The starting design was a 117-residue nanobody modelled against a bacterial DUF1902 domain-containing protein. All structures and binding outcomes described here were predicted by computation, and none was measured.

Target sequence: MEYIIKINWDNEAGVWIATSDDIRGLVLESGSIDALMERVRYAVPDLLQENNQIPHNQTTLHFCAEKSERMYA

Starting nanobody: QVQLQESGGGLVQAGGSLRLSCAASGSISRFNNMGWYRQAPGKQRELVAVIIRDVTKYADSVKGRFTISRDNAKNTVYLQMDSLRPEDTAVYYCNARDYGPDPEKYWGQGTQVTVSS

This is the structural model for those sequences.
Amino acid sequence: MEYIIKINWDNEAGVWIATSDDIRGLVLESGSIDALMERVRYAVPDLLQENNQIPHNQTTLHFCAEKSERMYA
Amino acid sequence: QVQLQESGGGLVQAGGSLRLSCAASGSISRFNNMGWYRQAPGKQRELVAVIIRDVTKYADSVKGRFTISRDNAKNTVYLQMDSLRPEDTAVYYCNARDYGPDPEKYWGQGTQVTVSS
Repeated sequence: MEYIIKINWDNEAGVWIATSDDIRGLVLESGSIDALMERVRYAVPDLLQENNQIPHNQTTLHFCAEKSERMYA
Repeated sequence: QVQLQESGGGLVQAGGSLRLSCAASGSISRFNNMGWYRQAPGKQRELVAVIIRDVTKYADSVKGRFTISRDNAKNTVYLQMDSLRPEDTAVYYCNARDYGPDPEKYWGQGTQVTVSS
């Protein structure tokens, strides 16, 4: 079972935000992508249980991260 | 240990407004993730809104009508509910979470919100 985790930079908050369309209620933040992925790994089992989405087999987390930055010359 | 106390629920006519409060006490410093969930009779509990630092997210069904906010000085999270509809009728639960290596979560006892037509 593969769950897609989207990681986007929030300029106003100054943090990375993790969300997922596959896992209801997943909204997490961190200033570090590595720390954010760690928090997601701890959050997923809890949220899947709350949502009655418990997988029968192996679970794969697919992290997609992007950040747009404007550069001036 | 964390204790969460909700208040502000009640009966209101459709189109009306309510403001829910959730006062947090105890060892709350590590619980940046706070939110509101609701459960209607015969349905599963669902996310309404979550606040993490200054970042807020809402369920699609309440976006534009509900506003979550936090007063750090009072350790209190609020849910301002405007333009209420009968389908918003539910028990509303405050929640605090920490997603470290040993995840923990706490729930309030819930406050009933009833929206009559």

Residues are numbered sequentially along each chain, not by an antibody scheme. The nanobody's CDR2 lay across the target's Ile17 and Val27 to Glu29, while Asn33 of CDR1 hydrogen-bonded to the Val27 backbone. CDR3 met a helical face, where its Tyr99 sat among the target's Leu28, Tyr42, Ala43 and Asp46, and its Arg97 and Lys105 formed salt bridges with the target's Asp46 and Glu50.

## Design 1: two aliphatic residues in CDR2

The predicted verdict on Ile52→Ala/Val55→Pro was improved binding. Ile52 had spanned the target's Val27, Leu28 and Glu29, whereas alanine reached only Val27. Proline kept valine's contact with target Ile17 and added Val27 and Glu29, and framework Arg45 gained a salt bridge to target Glu50. The ring may have covered surface that isoleucine vacated while stiffening the loop, though neither mutation was tested alone. This design became the current lead.

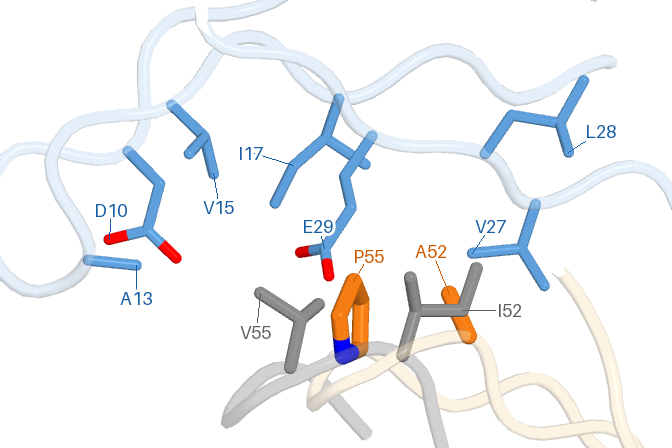
Ile52→Ala/Val55→Pro near target Ile17, Val27, Leu28 and Glu29, with old side chains gray, new ones orange and target residues blue. Only one of the repeated predictions is pictured each time, with dashes for its possible hydrogen bonds; only those that persist from model to model count as bonds in the text.

## Design 2: the CDR3 proline

For modelled binding to the target, Pro101→Gly was inconsequential. Proline had rested against target Tyr42, which glycine only grazed. That contact seemed dispensable, or was offset by gains such as a hydrogen bond from binder Asn33 to the target's Gly25 backbone. The current lead kept its proline.

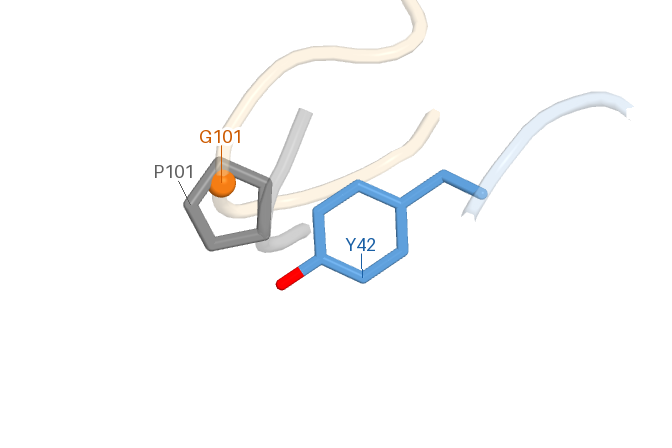
Pro101→Gly beside target Tyr42.

## Design 3: charges in two loops

For this binder, Asp54→Glu/Lys105→Gly was predicted to hinder binding severely. Asp54 had only brushed target Glu29, while Lys105 had paired with target Asp46. The variant could not be placed reliably and was dropped. Losing the salt bridge and loosening CDR3 is a plausible cause, but the longer acid at 54 could also have contributed.

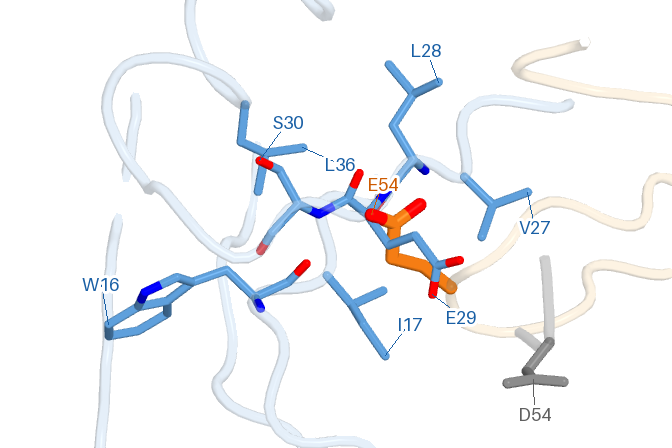
Asp54→Glu near target Ile17, Val27 and Glu29, with the variant superimposed on the earlier pose.

## Design 4: aliphatic side chains in CDR3

With Tyr99→Met/Pro101→Leu, computed binding worsened. Methionine retained the target's Leu28 and Ala43 and reached Leu47, but gave up Tyr42 and the hydrogen bond to Asp46. Leucine touched target Tyr42 as proline had. Binder Arg53 also lost its backbone hydrogen bond to target Glu29, so the cost may have been spread across the interface. Neither mutation was kept.

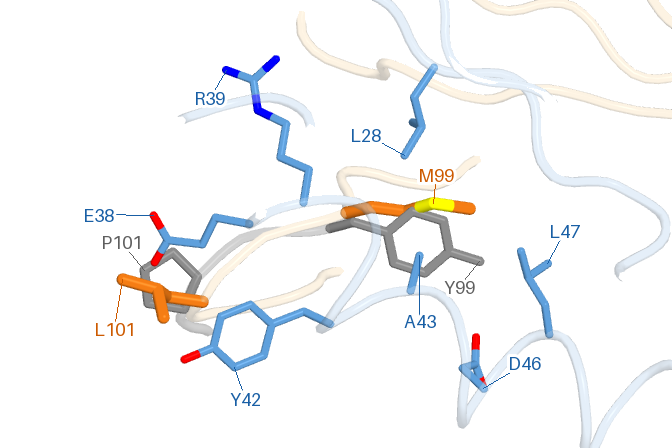
Tyr99→Met/Pro101→Leu among target Leu28, Tyr42, Ala43, Asp46 and Leu47.

## Design 5: CDR1 and CDR3 together

Asn33→Arg/Tyr99→Leu/Pro101→Ser was very harmful to predicted binding and was discarded. It replaced the side chains that had hydrogen-bonded to the target's Val27 backbone and Asp46, along with the proline against target Tyr42. No trustworthy pose emerged. Arginine might have been too bulky so near the target backbone, but its effect could not be separated from the others.

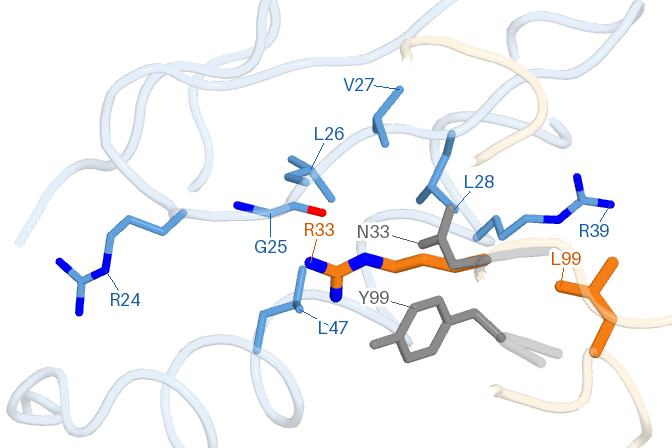
Asn33→Arg and Tyr99→Leu overlaid on the earlier pose, near target Gly25, Val27, Leu28 and Arg39.

## Design 6: either side of Tyr99

Arg97→Tyr/Gly100→Asn was expected to hinder binding greatly. Arg97 had bridged the target's Asp46 and Glu50, and Gly100 had skimmed target Tyr42. The variant's placement was too uncertain to read contacts from. Removing a positive charge from this acidic patch was a likely liability, although asparagine may also have strained the loop. The current lead stood.

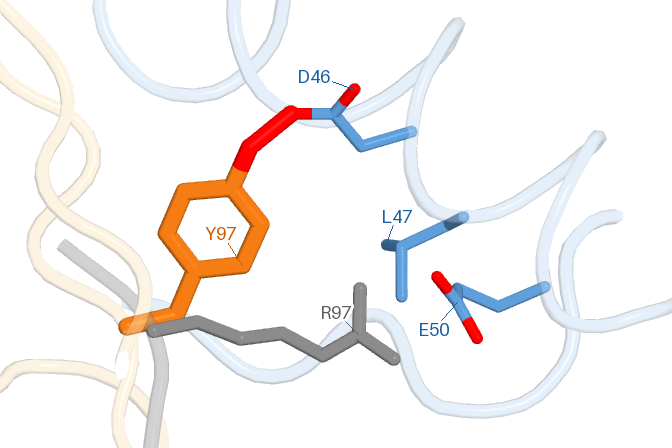
Arg97→Tyr beside target Asp46, Leu47 and Glu50.

## Design 7: three positions along CDR2

The modelled verdict on Ala52→Leu/Arg53→Asn/Pro55→Ile was weaker binding. Leucine added contacts with the target's Leu28 and Glu29, but isoleucine lost Glu29, and Asn53 scarcely met it, lacking the backbone hydrogen bond Arg53 had made. Binder Asp54 also came close to target Glu12, a potential repulsion. The larger side chains may have reseated the loop unfavorably, and the set was not retained.

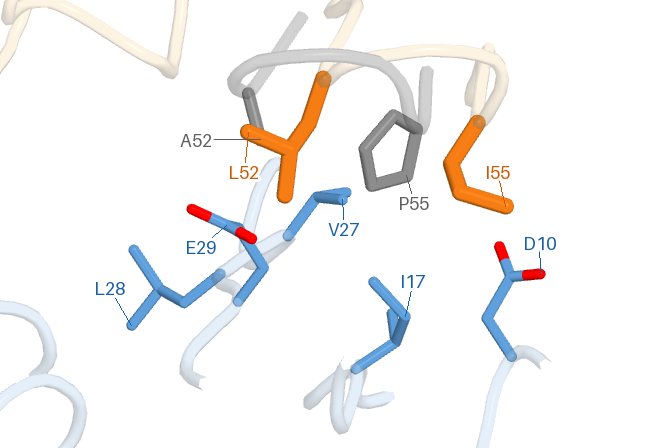
Ala52→Leu and Pro55→Ile near target Ile17, Val27, Leu28 and Glu29.

## Design 8: amide to acid in CDR1

For predicted binding to the target, Asn32→Asp was beneficial. Asparagine had simply leaned against target Arg39, whereas aspartate formed a salt bridge with it and also touched target Leu28. Because the two side chains are nearly the same size, charge complementarity was the likely gain, apparently outweighing some contacts lost by binder Ala52 and Arg53. This became the current lead.

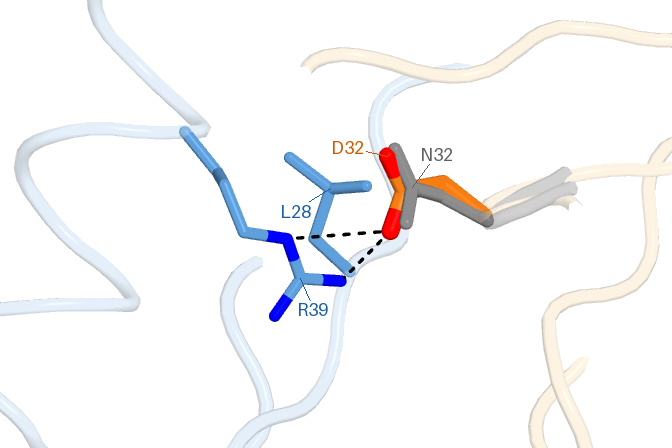
Asn32→Asp beside target Leu28 and Arg39.

## Design 9: a larger ring at 99

For this binder, Tyr99→Trp was computed to be binding-neutral. Tryptophan preserved tyrosine's contacts, including a hydrogen bond to target Asp46, and extended to target Leu47. The site appeared to accommodate the extra bulk without rewarding it, and tyrosine stayed.

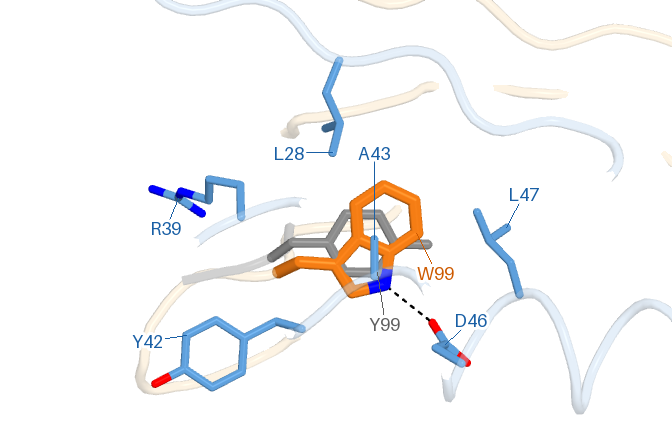
Tyr99→Trp among target Leu28, Tyr42, Ala43, Asp46 and Leu47.

## Design 10: neutral polar residues at 32 and 50

With Asp32→Gln/Val50→Thr, predicted binding worsened sharply. Glutamine lost the salt bridge to target Arg39 and found no stable partner. Valine had lain against the target's Gly25 and Val27, whereas threonine only grazed Glu50 in a shifted pose. The hydrogen bonds from binder Asn33 to target Val27 and binder Gln44 to target Asn52 also disappeared. The acid may have helped orient the nanobody, though threonine could share the blame. Both mutations were rejected.

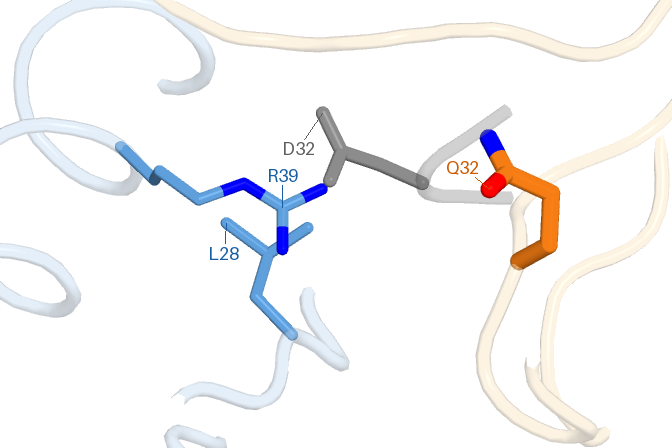
Asp32→Gln near target Leu28 and Arg39.

## Design 11: the Tyr99 hydroxyl

Tyr99→Phe made little difference to modelled binding. Phenylalanine gave up the hydrogen bond to target Asp46 and the contact with Tyr42, but stayed against Leu28, Ala43 and Asp46 and added Leu47. The hydroxyl therefore seemed unnecessary. The current lead was unchanged.

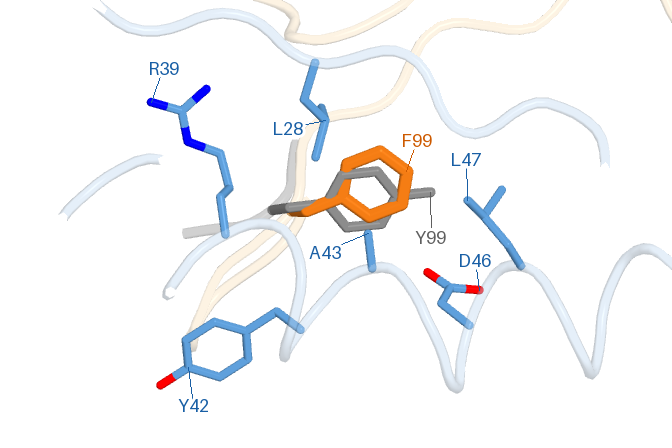
Tyr99→Phe among target Leu28, Ala43, Asp46 and Leu47.

## Design 12: the charged residues of CDR2

Arg53→Asn/Asp54→Phe/Lys57→Thr was predicted to help binding. Asp54 had hardly engaged the target, but phenylalanine settled against its Asp10, Ala13, Val15 and Ile17. Asn53 exchanged a salt bridge to target Glu29 for a backbone hydrogen bond, and Thr57 kept target Val27 while adding Gly25. Burial of a largely nonpolar patch by the new ring is an attractive explanation, though no design isolated it. All three mutations passed into the current lead.

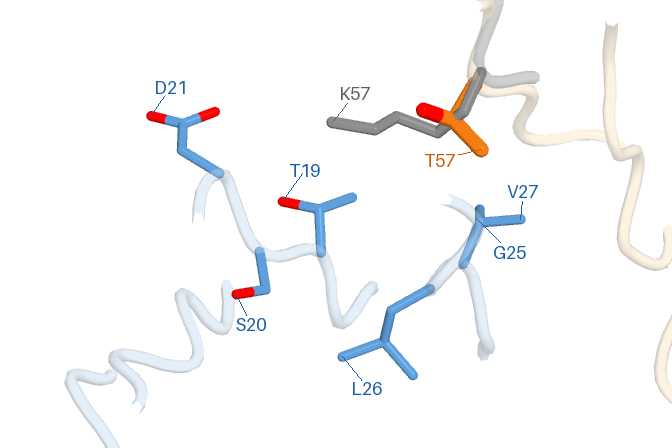
Lys57→Thr near target Thr19, Gly25 and Val27.

## Design 13: hydroxyl groups in CDR2

The computed verdict on Val50→Thr/Phe54→Tyr/Pro55→Tyr was poorer binding. Threonine still touched target Val27. Tyr54 kept the target's Ala13 and Val15 but ceded Asp10 and Ile17 to Tyr55, which lost proline's contact with Val27. New hydrogen bonds to target Asp10 and Glu29 did not compensate, perhaps because the more polar, less constrained loop fitted the nonpolar surface less well. The design was set aside.

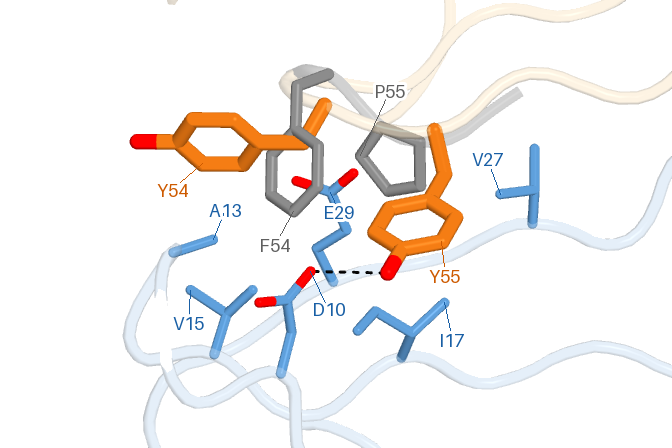
Phe54→Tyr and Pro55→Tyr near target Asp10, Ala13, Val15, Ile17 and Glu29.

## Design 14: larger residues at 32 and 100

For expected binding to the target, Asp32→Tyr/Gly100→Leu was harmful. Tyrosine hydrogen-bonded to target Arg39 but lost the salt bridge and the Leu28 contact. Leucine made only glancing contact with that arginine, and binder Tyr99 lost its hydrogen bond to target Asp46. The result fitted a preference for an acid at 32, although replacing the glycine may also have mattered. Neither mutation went forward.

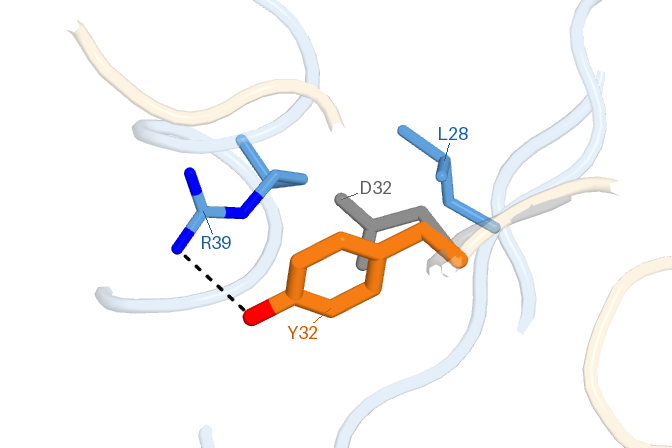
Asp32→Tyr beside target Leu28 and Arg39.

## Design 15: a charge at 99

For this binder, Tyr99→Arg strongly hindered modelled binding. Tyrosine's contacts with the target's Leu28, Tyr42, Ala43 and Asp46 vanished, and the new arginine lay near target Arg39. Lost nonpolar packing combined with charge repulsion probably accounted for the drop, and tyrosine was retained.

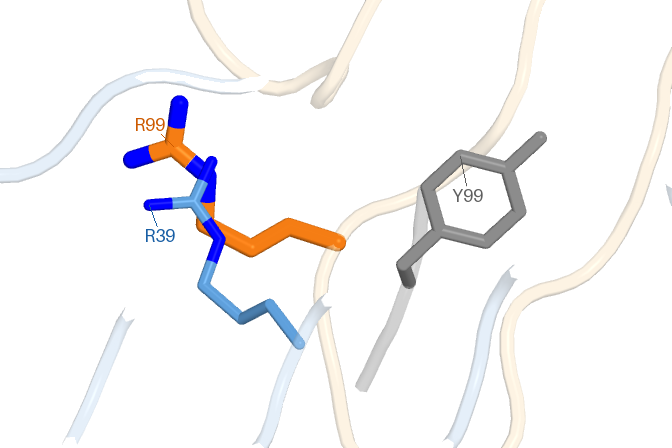
Tyr99→Arg near target Arg39, with the earlier binder superimposed on the new pose.

## Design 16: one mutation in each CDR

With Asn33→Thr/Pro55→Ser/Gly100→Tyr, predicted binding declined. Threonine touched target Val27 without asparagine's hydrogen bond to its backbone. Serine left Val27 but hydrogen-bonded to target Glu29. Tyr100 reached the target's Glu38, Arg39 and Tyr42, while neighboring Tyr99 lost its hydrogen bond to target Asp46. These mixed gains and losses did not clearly explain the result, and the current lead remained.

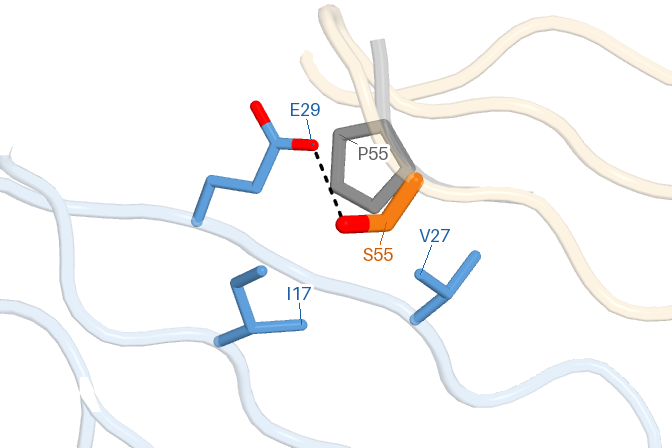
Pro55→Ser beside target Ile17, Val27 and Glu29.

## Design 17: a small branched residue at 99

For computed binding, Tyr99→Val was inconsequential. Valine kept the target's Tyr42 and Ala43 and added Arg39, while losing Leu28 and Asp46. Framework Tyr37 gained a hydrogen bond to target Glu50 as binder Arg45 lost its salt bridge there. With such adjustments an aromatic ring appeared optional, but valine offered no advantage and was not adopted.

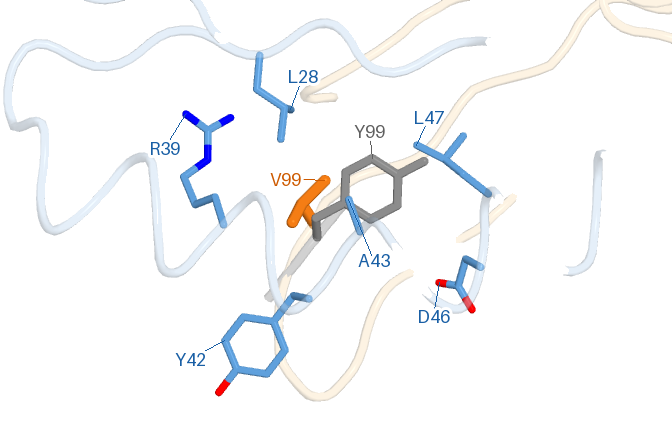
Tyr99→Val among target Leu28, Arg39, Tyr42, Ala43 and Asp46.

## What this target wants

Design 12 was the best overall, with a confidently modelled interface and far better predicted binding than the start. It carried Asn32→Asp/Ile52→Ala/Arg53→Asn/Asp54→Phe/Val55→Pro/Lys57→Thr.

Final nanobody: QVQLQESGGGLVQAGGSLRLSCAASGSISRFDNMGWYRQAPGKQRELVAVIANFPTTYADSVKGRFTISRDNAKNTVYLQMDSLRPEDTAVYYCNARDYGPDPEKYWGQGTQVTVSS

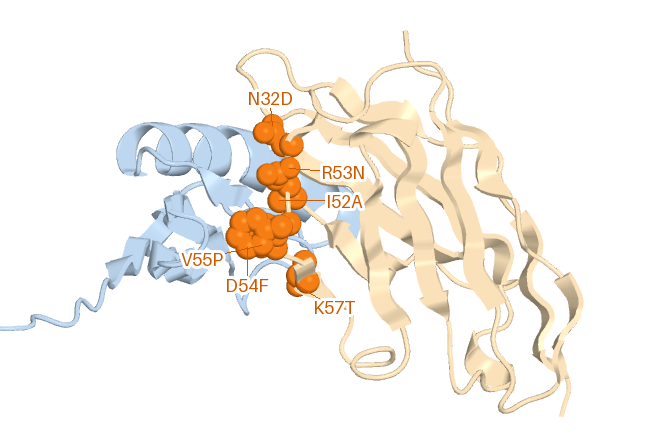
The final complex, with the target pale blue, the binder pale orange and side chains that differ from the start as orange spheres.

In CDR1, the predictions favored aspartate at 32 opposite target Arg39, the only gain traced to a single mutation, alongside Asn33 bonded to the target's Val27 backbone. In CDR2, they favored a largely nonpolar face: Val50, Ala52, Pro55 and Thr57 around target Val27, Phe54 over target Ala13, Val15 and Ile17, and a backbone hydrogen bond from Asn53 to target Glu29. The support there was for combinations rather than individual residues.

On the helical face, the favored designs kept binder Arg45, Arg97 and Lys105 against the target's acidic Asp46 and Glu50, with framework Tyr37 and Trp107 also contacting Glu50. Binder position 99 called for an uncharged side chain with nonpolar surface, and tyrosine, tryptophan, phenylalanine and valine served about equally. Methionine and leucine there were tried only alongside other mutations, in designs that fared worse.

The predictions argued most directly against arginine at 99. With less certainty, since the mutations came in groups, they also disfavored removing the charges at binder positions 32, 97 or 105, or replacing Asn33, Val50, Pro55 or Gly100. Extra contacts or hydrogen bonds alone were no assurance of better predicted binding.